# Pairing a minibinder with a strand of the thioesterase YbgC

The target was the bacterial acyl-CoA thioesterase YbgC: MRGMADFDTCWSIRVYYEDTDAGGVVFYANYLKFFERARTEWLRSLGIEQLELARHTGMIFIVRATALDYLAPARLDDHLTVKSRIERIGGASVDFHQEAWRDAPDGSSELLVRGSIKIGCVGADTLRPGKIPMNVRLAMQSAAKVATAAAGEPARPAAA

The starting design was a 63-residue minibinder: MRIYRSGLSEEEAERLVREAAEEFNIDDYIPDEVDVELEGNILTILLRRKSGSPVMIEKVLYQ

Here is the predicted structure of the unmutated complex.
Amino acid sequence: MRGMADFDTCWSIRVYYEDTDAGGVVFYANYLKFFERARTEWLRSLGIEQLELARHTGMIFIVRATALDYLAPARLDDHLTVKSRIERIGGASVDFHQEAWRDAPDGSSELLVRGSIKIGCVGADTLRPGKIPMNVRLAMQSAAKVATAAAGEPARPAAA
Amino acid sequence: MRIYRSGLSEEEAERLVREAAEEFNIDDYIPDEVDVELEGNILTILLRRKSGSPVMIEKVLYQ
């Protein structure tokens, strides 16, 4: 029984020396790389590959904005689980919520970083916003049942 | 507020920070302890919050 109905996918990371700074902790910008890899692999599992998307539709996904809340550090050799969900799918945008959790040997885990990532769909040549191709939209909507599980409920208010 | 490598006036920087924080529904940051940088069209903001943990915002500005 999975009690993680709040997330669409998980992706595992081992923290390597190259991920850390001189202070022995993961350099803050590397969480963006961890989150990006998690999103890329999840989209690939749905049949969505960036180069093929661009070739067939002329559209690409880009990161338009991120906000990362750094709660606790990760260190060399930590095992992390990146948990990802789609928060919202707009006409030309996709908002992700992603978290990095440290997995302890005793089976417990600790939230280290919480992120909001806003993705834009843009023309590959123009970098101007364009509609998400329908087949891609449907694939994401089907896979993101947790994000759409609020059907029949109003959108939740902002964290205020 | 500390403004880095941007040519932003304090008024422009305050507006950009406010708009970015609102976009992510962050309303508990300390205005005097914000770091902001605009390099090209990439806006980078470090918010320090009364509740503790810092938030880093990175946003691409489009015309």
């Amino acid at each position: 029984m999975r009690g993680m109905a709040d997330f669409d996918t998980c992706w595992s990371i081992r923290v390597y020396y190259e991920d850390t700074d001189a202070g022995g902790v993961v350099f803050y910008a590397n969480y963006l790389k961890f989150f990006e890899r998690a999103r890329t692999e999840w989209l690939r599992s749905l049949g969505i590959e960036q180069l093929e998307l661009a070739r067939h539709t002329g559209m690409i996904f880009i990161v338009r904005a991120t906000a990362l809340d750094y709660l606790a550090p990760a260190r060399l050799d930590d095992h992390l689980t990146v948990k990802s969900r789609i928060e919202r799918i707009g006409g030309a945008s996709v908002d992700f919520h992603q978290e990095a959790w440290r997995d302890a040997p005793d089976g417990s885990s600790e939230l280290l970083v919480r992120g909001s990532i806003k993705i834009g769909c843009v023309g590959a040549d123009t970098l101007r916003p364009g509609k998400i191709p329908m087949n891609v939209r449907l694939a994401m909507q089907s896979a993101a049942k947790v994000a759409t599980a609020a059907a029949g409920e109003p959108a939740r208010p902002a964290a205020a | 507020m500390r403004i880095y490598r941007s040519g932003l006036s304090e008024e422009e920087a305050e507006r950009l920070v406010r708009e970015a924080a609102e976009e992510f529904n962050i309303d508990d940051y300390i205005p005097d302890e914000v770091d902001v940088e605009l390099e090209g069209n990439i806006l980078t903001i470090l918010l320090r919050r009364k509740s503790g943990s810092p938030v880093m915002i990175e946003k691409v500005l489009y015309q």

The site centered on the target's strand from I62 to Y70. Around it lay the helical residues Y28, A29 and L32, the strand residues S116 and K118, and the loop residues L71, L127 and P129.

The binder laid its fourth strand alongside, with P54, M56, E58 and V60 making backbone hydrogen bonds to the target's Y70, L68, T66 and R64, respectively. Its first helix added contacts through E23 and F24, and its third strand through R49.

All structures and binding effects here were computed, not measured. Each design was made from, and compared with, the incumbent, meaning the best design up to that point.

## 1. R18E

R18, in the binder's first helix, had no consistent contact with the target. Predicted affinity was essentially unchanged with glutamate, and the starting design remained the incumbent. E18 also stayed clear of the target, which probably explains why reversing the charge mattered so little.

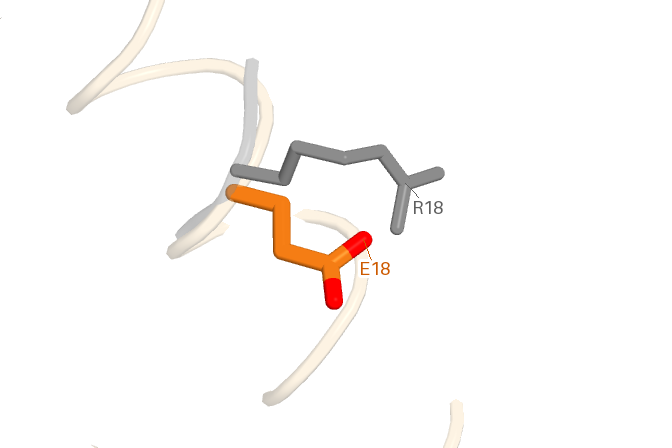
The binder's R18E, with the old side chain in gray and the new in orange; target residues, blue in these close-ups, are too distant to appear here. Dashes in these pictures mark polar contacts in a single prediction; the text goes by what most predictions agree on, which may be fewer bonds.

## 2. Y4I

Y4 sat in the binder's first strand and made no lasting contact with the target. With isoleucine there, the modelled interface improved greatly, and this design became the incumbent.

I4 did not engage the target either, and the binder's S53 lost its hydrogen bond to the target's D69 and its packing against L71. The contacts do not explain the gain. Isoleucine favors strands, so it may have steadied the binder's own sheet.

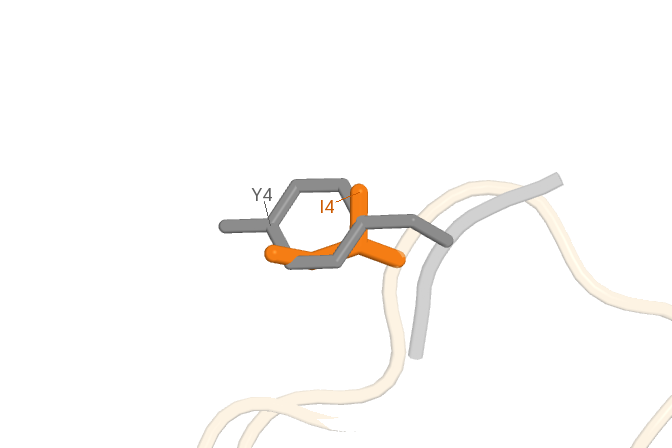
Y4I in the binder, with no target residue near enough to draw.

## 3. M56V

The binder's M56 rested against the target's Y28 and Y70 and made a backbone hydrogen bond with L68. Predicted binding was weaker with valine, so methionine stayed.

V56 kept all the same partners. A short, branched side chain may simply fill the space by the two tyrosine rings less well than a long, flexible one.

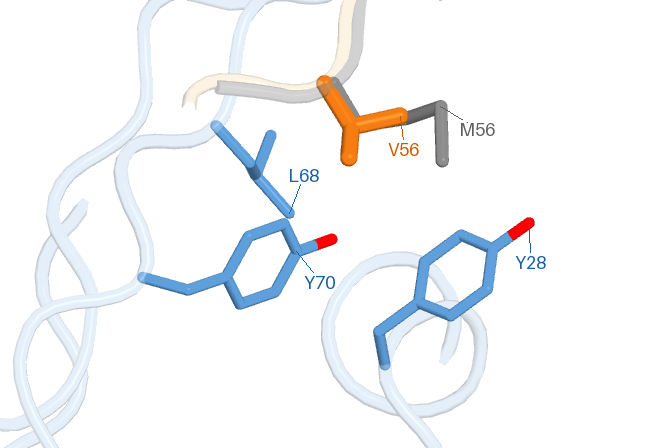
M56V beside the target's Y28, L68 and Y70.

## 4. F24L+S53K+M56D

The binder's F24 lay across the target's A65, T66, A67, S116 and K118. S53 only grazed D69, Y70 and L71, while M56 met Y28, Y70 and the backbone of L68. The triple variant was expected to be a far weaker binder and was dropped.

It could not be placed reliably on the target, leaving no new contacts to interpret. Shrinking the broad phenylalanine or putting a charge against the tyrosines could each be costly, but the three effects cannot be separated.

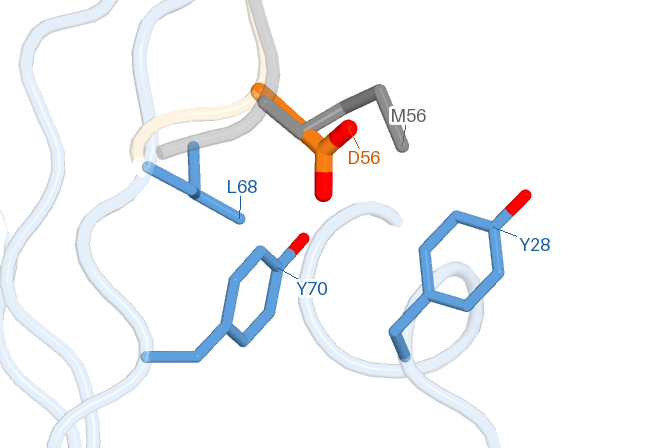
M56D near the target's Y28, L68 and Y70, with the variant overlaid on the earlier design's pose.

## 5. K59E

K59, on the binder's pairing strand, leaned against the target's A65. Predicted affinity was much lower with glutamate, and the incumbent stood.

Again, no dependable binding arrangement emerged. Lysine's long hydrocarbon stem can cover a small nonpolar residue, whereas glutamate is shorter and oppositely charged. Either difference might have mattered.

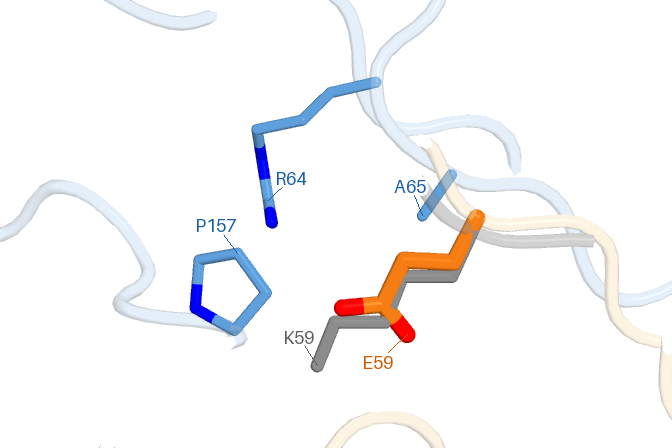
K59E with the target's R64, A65 and P157.

## 6. Y62K

Y62 lay in the loop at the binder's C-terminal end, without a regular partner on the target. The modelled interface deteriorated with lysine, which was not kept.

K62 found no partner either, so the contacts leave this unexplained. A positive charge near the target's R64 is one possible cause.

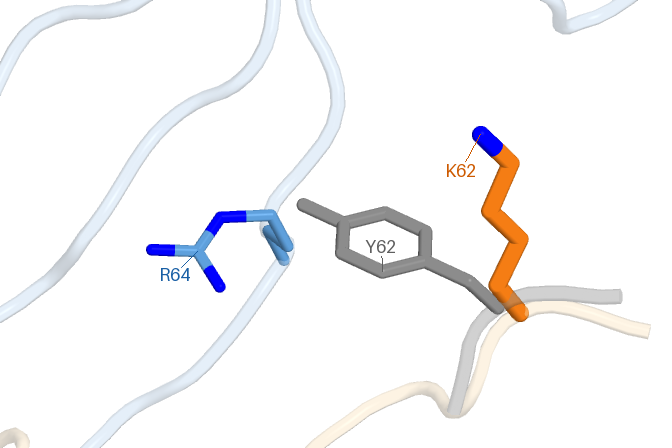
Y62K and the target's R64.

## 7. E58L

The binder's E58 engaged the target through a backbone hydrogen bond with T66. Leucine made predicted binding stronger, and this design took over as incumbent, carrying Y4I+E58L.

The backbone bond survived, and the binder's M56 traded contact with the target's Y28 for contact with L32. Position 58 lay near L32 and T66, where a nonpolar side chain probably fitted better than a carboxylate that needs water or a polar partner.

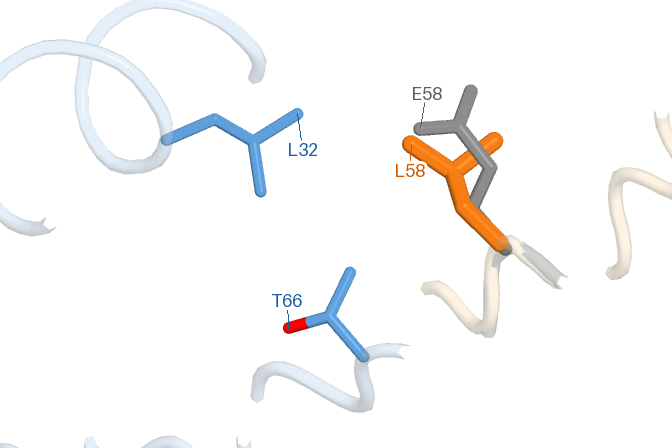
E58L next to the target's L32 and T66.

## 8. P54M

P54, near the start of the binder's pairing strand, made a backbone hydrogen bond with the target's Y70. Methionine left predicted affinity about the same, and the incumbent was retained.

M54 kept that bond and nestled against the target's Y28 and Y70. The binder's L46 and M56 also reached Y28, and M56 packed against L68, but E23 lost its salt bridge with the target's R64. Gains and losses may have cancelled.

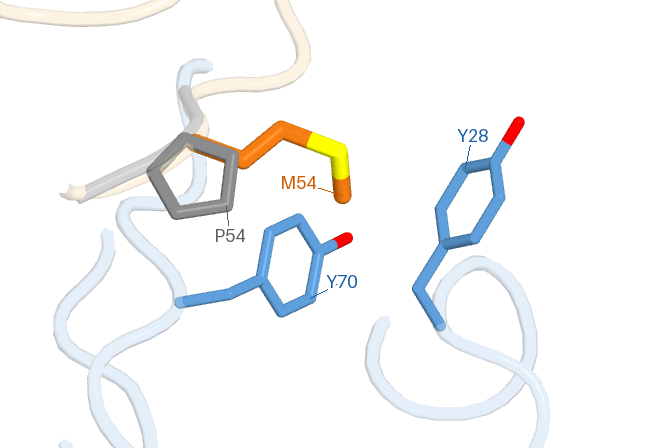
P54M alongside the target's Y28 and Y70.

## 9. E23L

E23, in the binder's first helix, formed a salt bridge with the target's R64 and rested against K118. With leucine, the modelled interface deteriorated sharply, so glutamate stayed.

L23 still touched K118, but the salt bridge was gone and the binder sat differently. Its V55 replaced P54 as backbone partner to the target's Y70, and its R49 lost the salt bridge with D69. Design 8 had shed the R64 bridge without a net cost, so the likelier problem was removing an acid from between two basic target residues, together with the slipped strand.

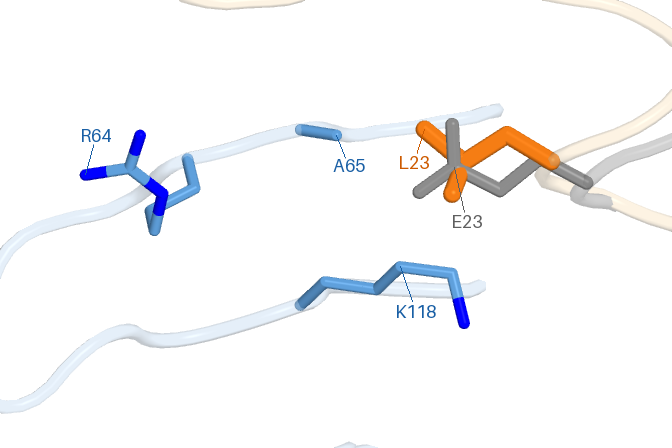
E23L among the target's R64, A65 and K118.

## 10. I57G

The binder's I57 covered the target's A67. The glycine variant was expected to be a weaker binder and was set aside.

G57 only brushed the target's T66 and A67, although the binder's M56 regained Y28. Glycine removes the nonpolar cover and makes a strand more flexible, and both probably contributed.

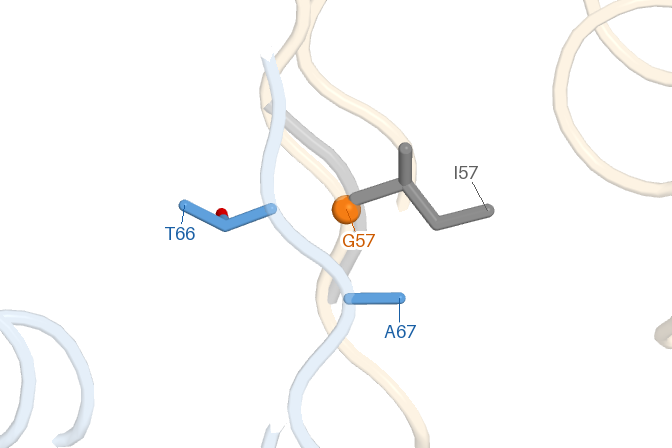
I57G opposite the target's T66 and A67.

## 11. G7N+P54M+V60L

G7 sat in a binder loop with no persistent target contact, while P54 and V60 made backbone hydrogen bonds with the target's Y70 and R64. Predicted affinity was higher for the combination, and all three substitutions joined Y4I+E58L in the new incumbent.

N7 stayed off the target, and both backbone bonds held. The binder's M54 settled against the target's Y28 and Y70, with L46 and M56 also meeting Y28. Yet P54M alone had brought similar packing without a gain, so no single substitution can take the credit.

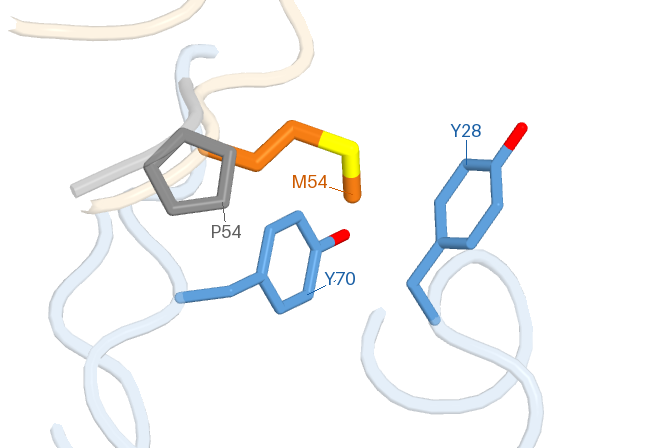
P54M, one of this design's substitutions, with the target's Y28 and Y70.

## 12. L58D

In this incumbent, the binder's L58 touched the target's L32 and T66 as well as bonding to the T66 backbone. Aspartate made predicted binding far weaker and was rejected.

Only the backbone bond remained at D58. The binder's L46 also let go of the target's Y28, and both R49 and S53 lost their links to D69. As with the original glutamate, an acid seemed poorly suited to the surface beside L32.

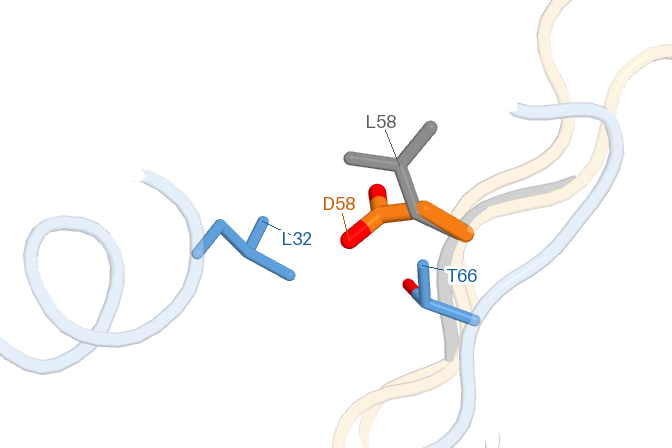
L58D facing the target's L32 and T66.

## 13. L58T

Threonine was next to replace the binder's L58, which contacted the target's L32 and T66. The modelled interface deteriorated, and leucine kept its place.

T58 preserved the backbone bond and added another hydrogen bond to T66, but lost the packing against both residues. The polar gain apparently did not repay the nonpolar loss.

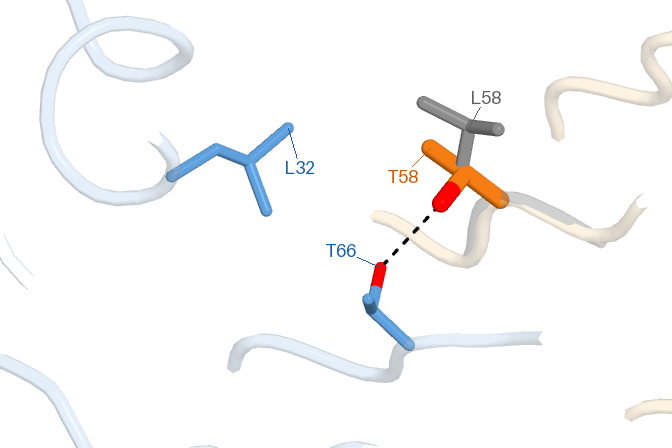
L58T by the target's L32 and T66.

## 14. R49H

R49, on the binder's third strand, formed a salt bridge with the target's D69. Predicted affinity was lower with histidine, leaving the incumbent in place.

H49 held no consistent target contact, and the hydrogen bond from the binder's S53 to D69 disappeared too. Histidine is shorter and usually uncharged, so it probably lacked both the reach and the attraction of arginine.

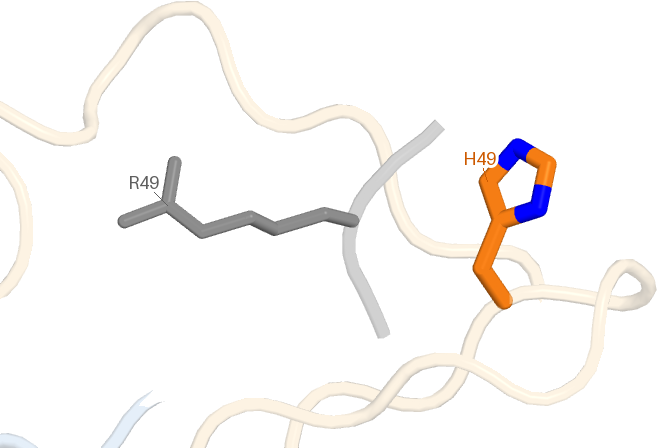
R49H, with the old binder overlaid on the new pose and no target residue close enough to show.

## 15. L58F

This design put an aromatic ring in place of the binder's L58, the partner of the target's L32 and T66. It was expected to be a weaker binder and was not carried forward.

F58 kept the backbone bond and the packing with T66 but missed L32. Being nonpolar was evidently not enough, and the rigid ring may have been the wrong size or shape.

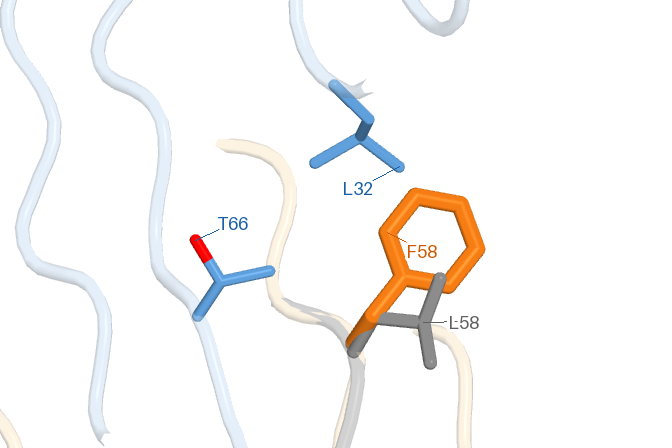
L58F near the target's L32 and T66.

## 16. L46N+I57T+K59Y

The binder's L46, I57 and K59 lay against the target's Y28, A67 and A65, respectively. Replacing all three made predicted binding much weaker, and the incumbent stayed.

The binder moved, and N46 no longer engaged the target. T57 made a backbone bond with the target's T66, while Y59 bonded to the R64 backbone and touched V63 and R64. Those backbone partners had belonged to binder positions 58 and 60, suggesting that the strand had slid by one residue. This design alone could not show which substitution was responsible.

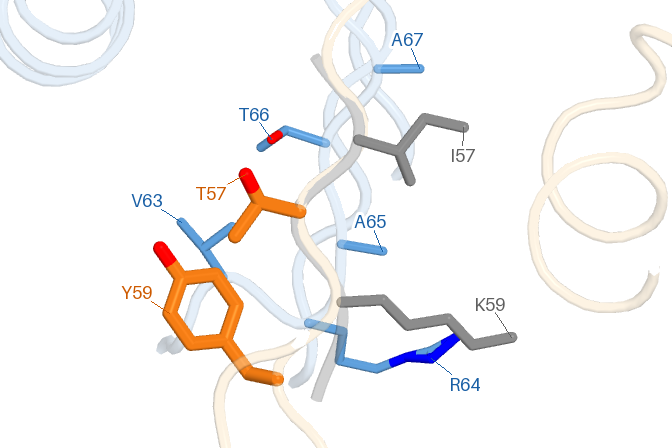
K59Y and I57T along the target's V63, R64, A65, T66 and A67.

## 17. I57T

Here threonine alone replaced the binder's I57, which lay over the target's A67. Predicted affinity was far lower, so isoleucine remained.

T57 bonded to the backbone of the target's T66 and made a further hydrogen bond with it. The binder's S53 and V55 now paired with the target's Y70 and L68, and L46 left Y28. I57T was therefore enough to shift the strand in the model. Both threonine and glycine gave up the packing over A67, but threonine's new polar bond may also have encouraged the poorer alignment.

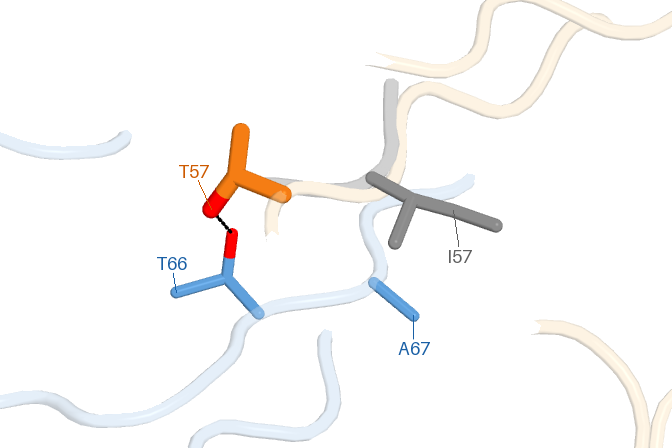
I57T with the target's T66 and A67.

## 18. K59R

The binder's K59, resting on the target's A65, was swapped for the similarly charged arginine. The modelled interface deteriorated, and lysine was kept.

R59 still touched A65, but the binder's R49 and S53 both lost their bonds to the target's D69. The contacts do not reveal why those distant links broke. Since both glutamate and arginine fell short, lysine's shape probably mattered as well as its charge.

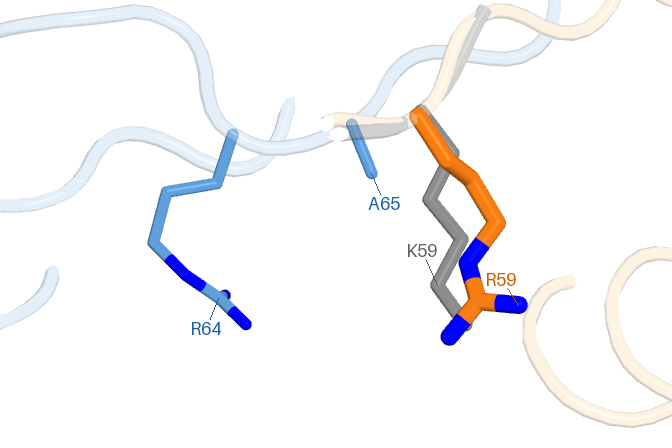
K59R beside the target's R64 and A65.

## What the predictions favor

The best design overall was design 11, carrying Y4I+G7N+P54M+E58L+V60L, and its predicted binding was far stronger than the starting design's. Its sequence was: MRIIRSNLSEEEAERLVREAAEEFNIDDYIPDEVDVELEGNILTILLRRKSGSMVMILKLLYQ

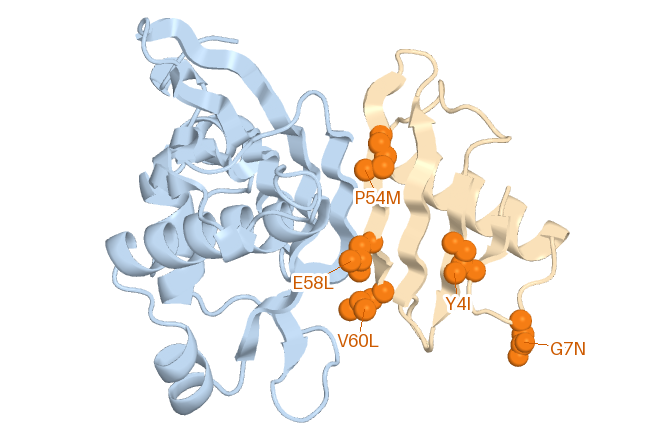
The final complex, with the target in pale blue, the binder in pale orange and the side chains that differ from the start as orange spheres.

The predictions favored a strand held in one alignment, with binder positions 54, 56, 58 and 60 hydrogen-bonded to the backbone of the target's Y70, L68, T66 and R64. On one face, the binder's L46, M54, M56 and L58 covered the target's patch of Y28, L32, L68 and Y70. Methionine outdid valine at 56, and leucine at 58 outdid acidic, small polar and aromatic alternatives.

On the other face, the models preferred isoleucine at binder position 57, over the target's A67, and lysine at 59, over A65. Arginine at 49 suited the target's D69, and glutamate at 23 suited the area around R64 and K118, although the final model lacked the R64 salt bridge. The binder's F24 supplied broad contact but was never varied alone. Away from direct contact, isoleucine at 4 and tyrosine at 62 were favored for unclear reasons.

The changes to avoid, on these predictions, were acids at binder positions 58 or 59, smaller side chains at 56 or 57, loss of the charges at 23 or 49, and trading nonpolar packing for a hydrogen bond to the target's T66.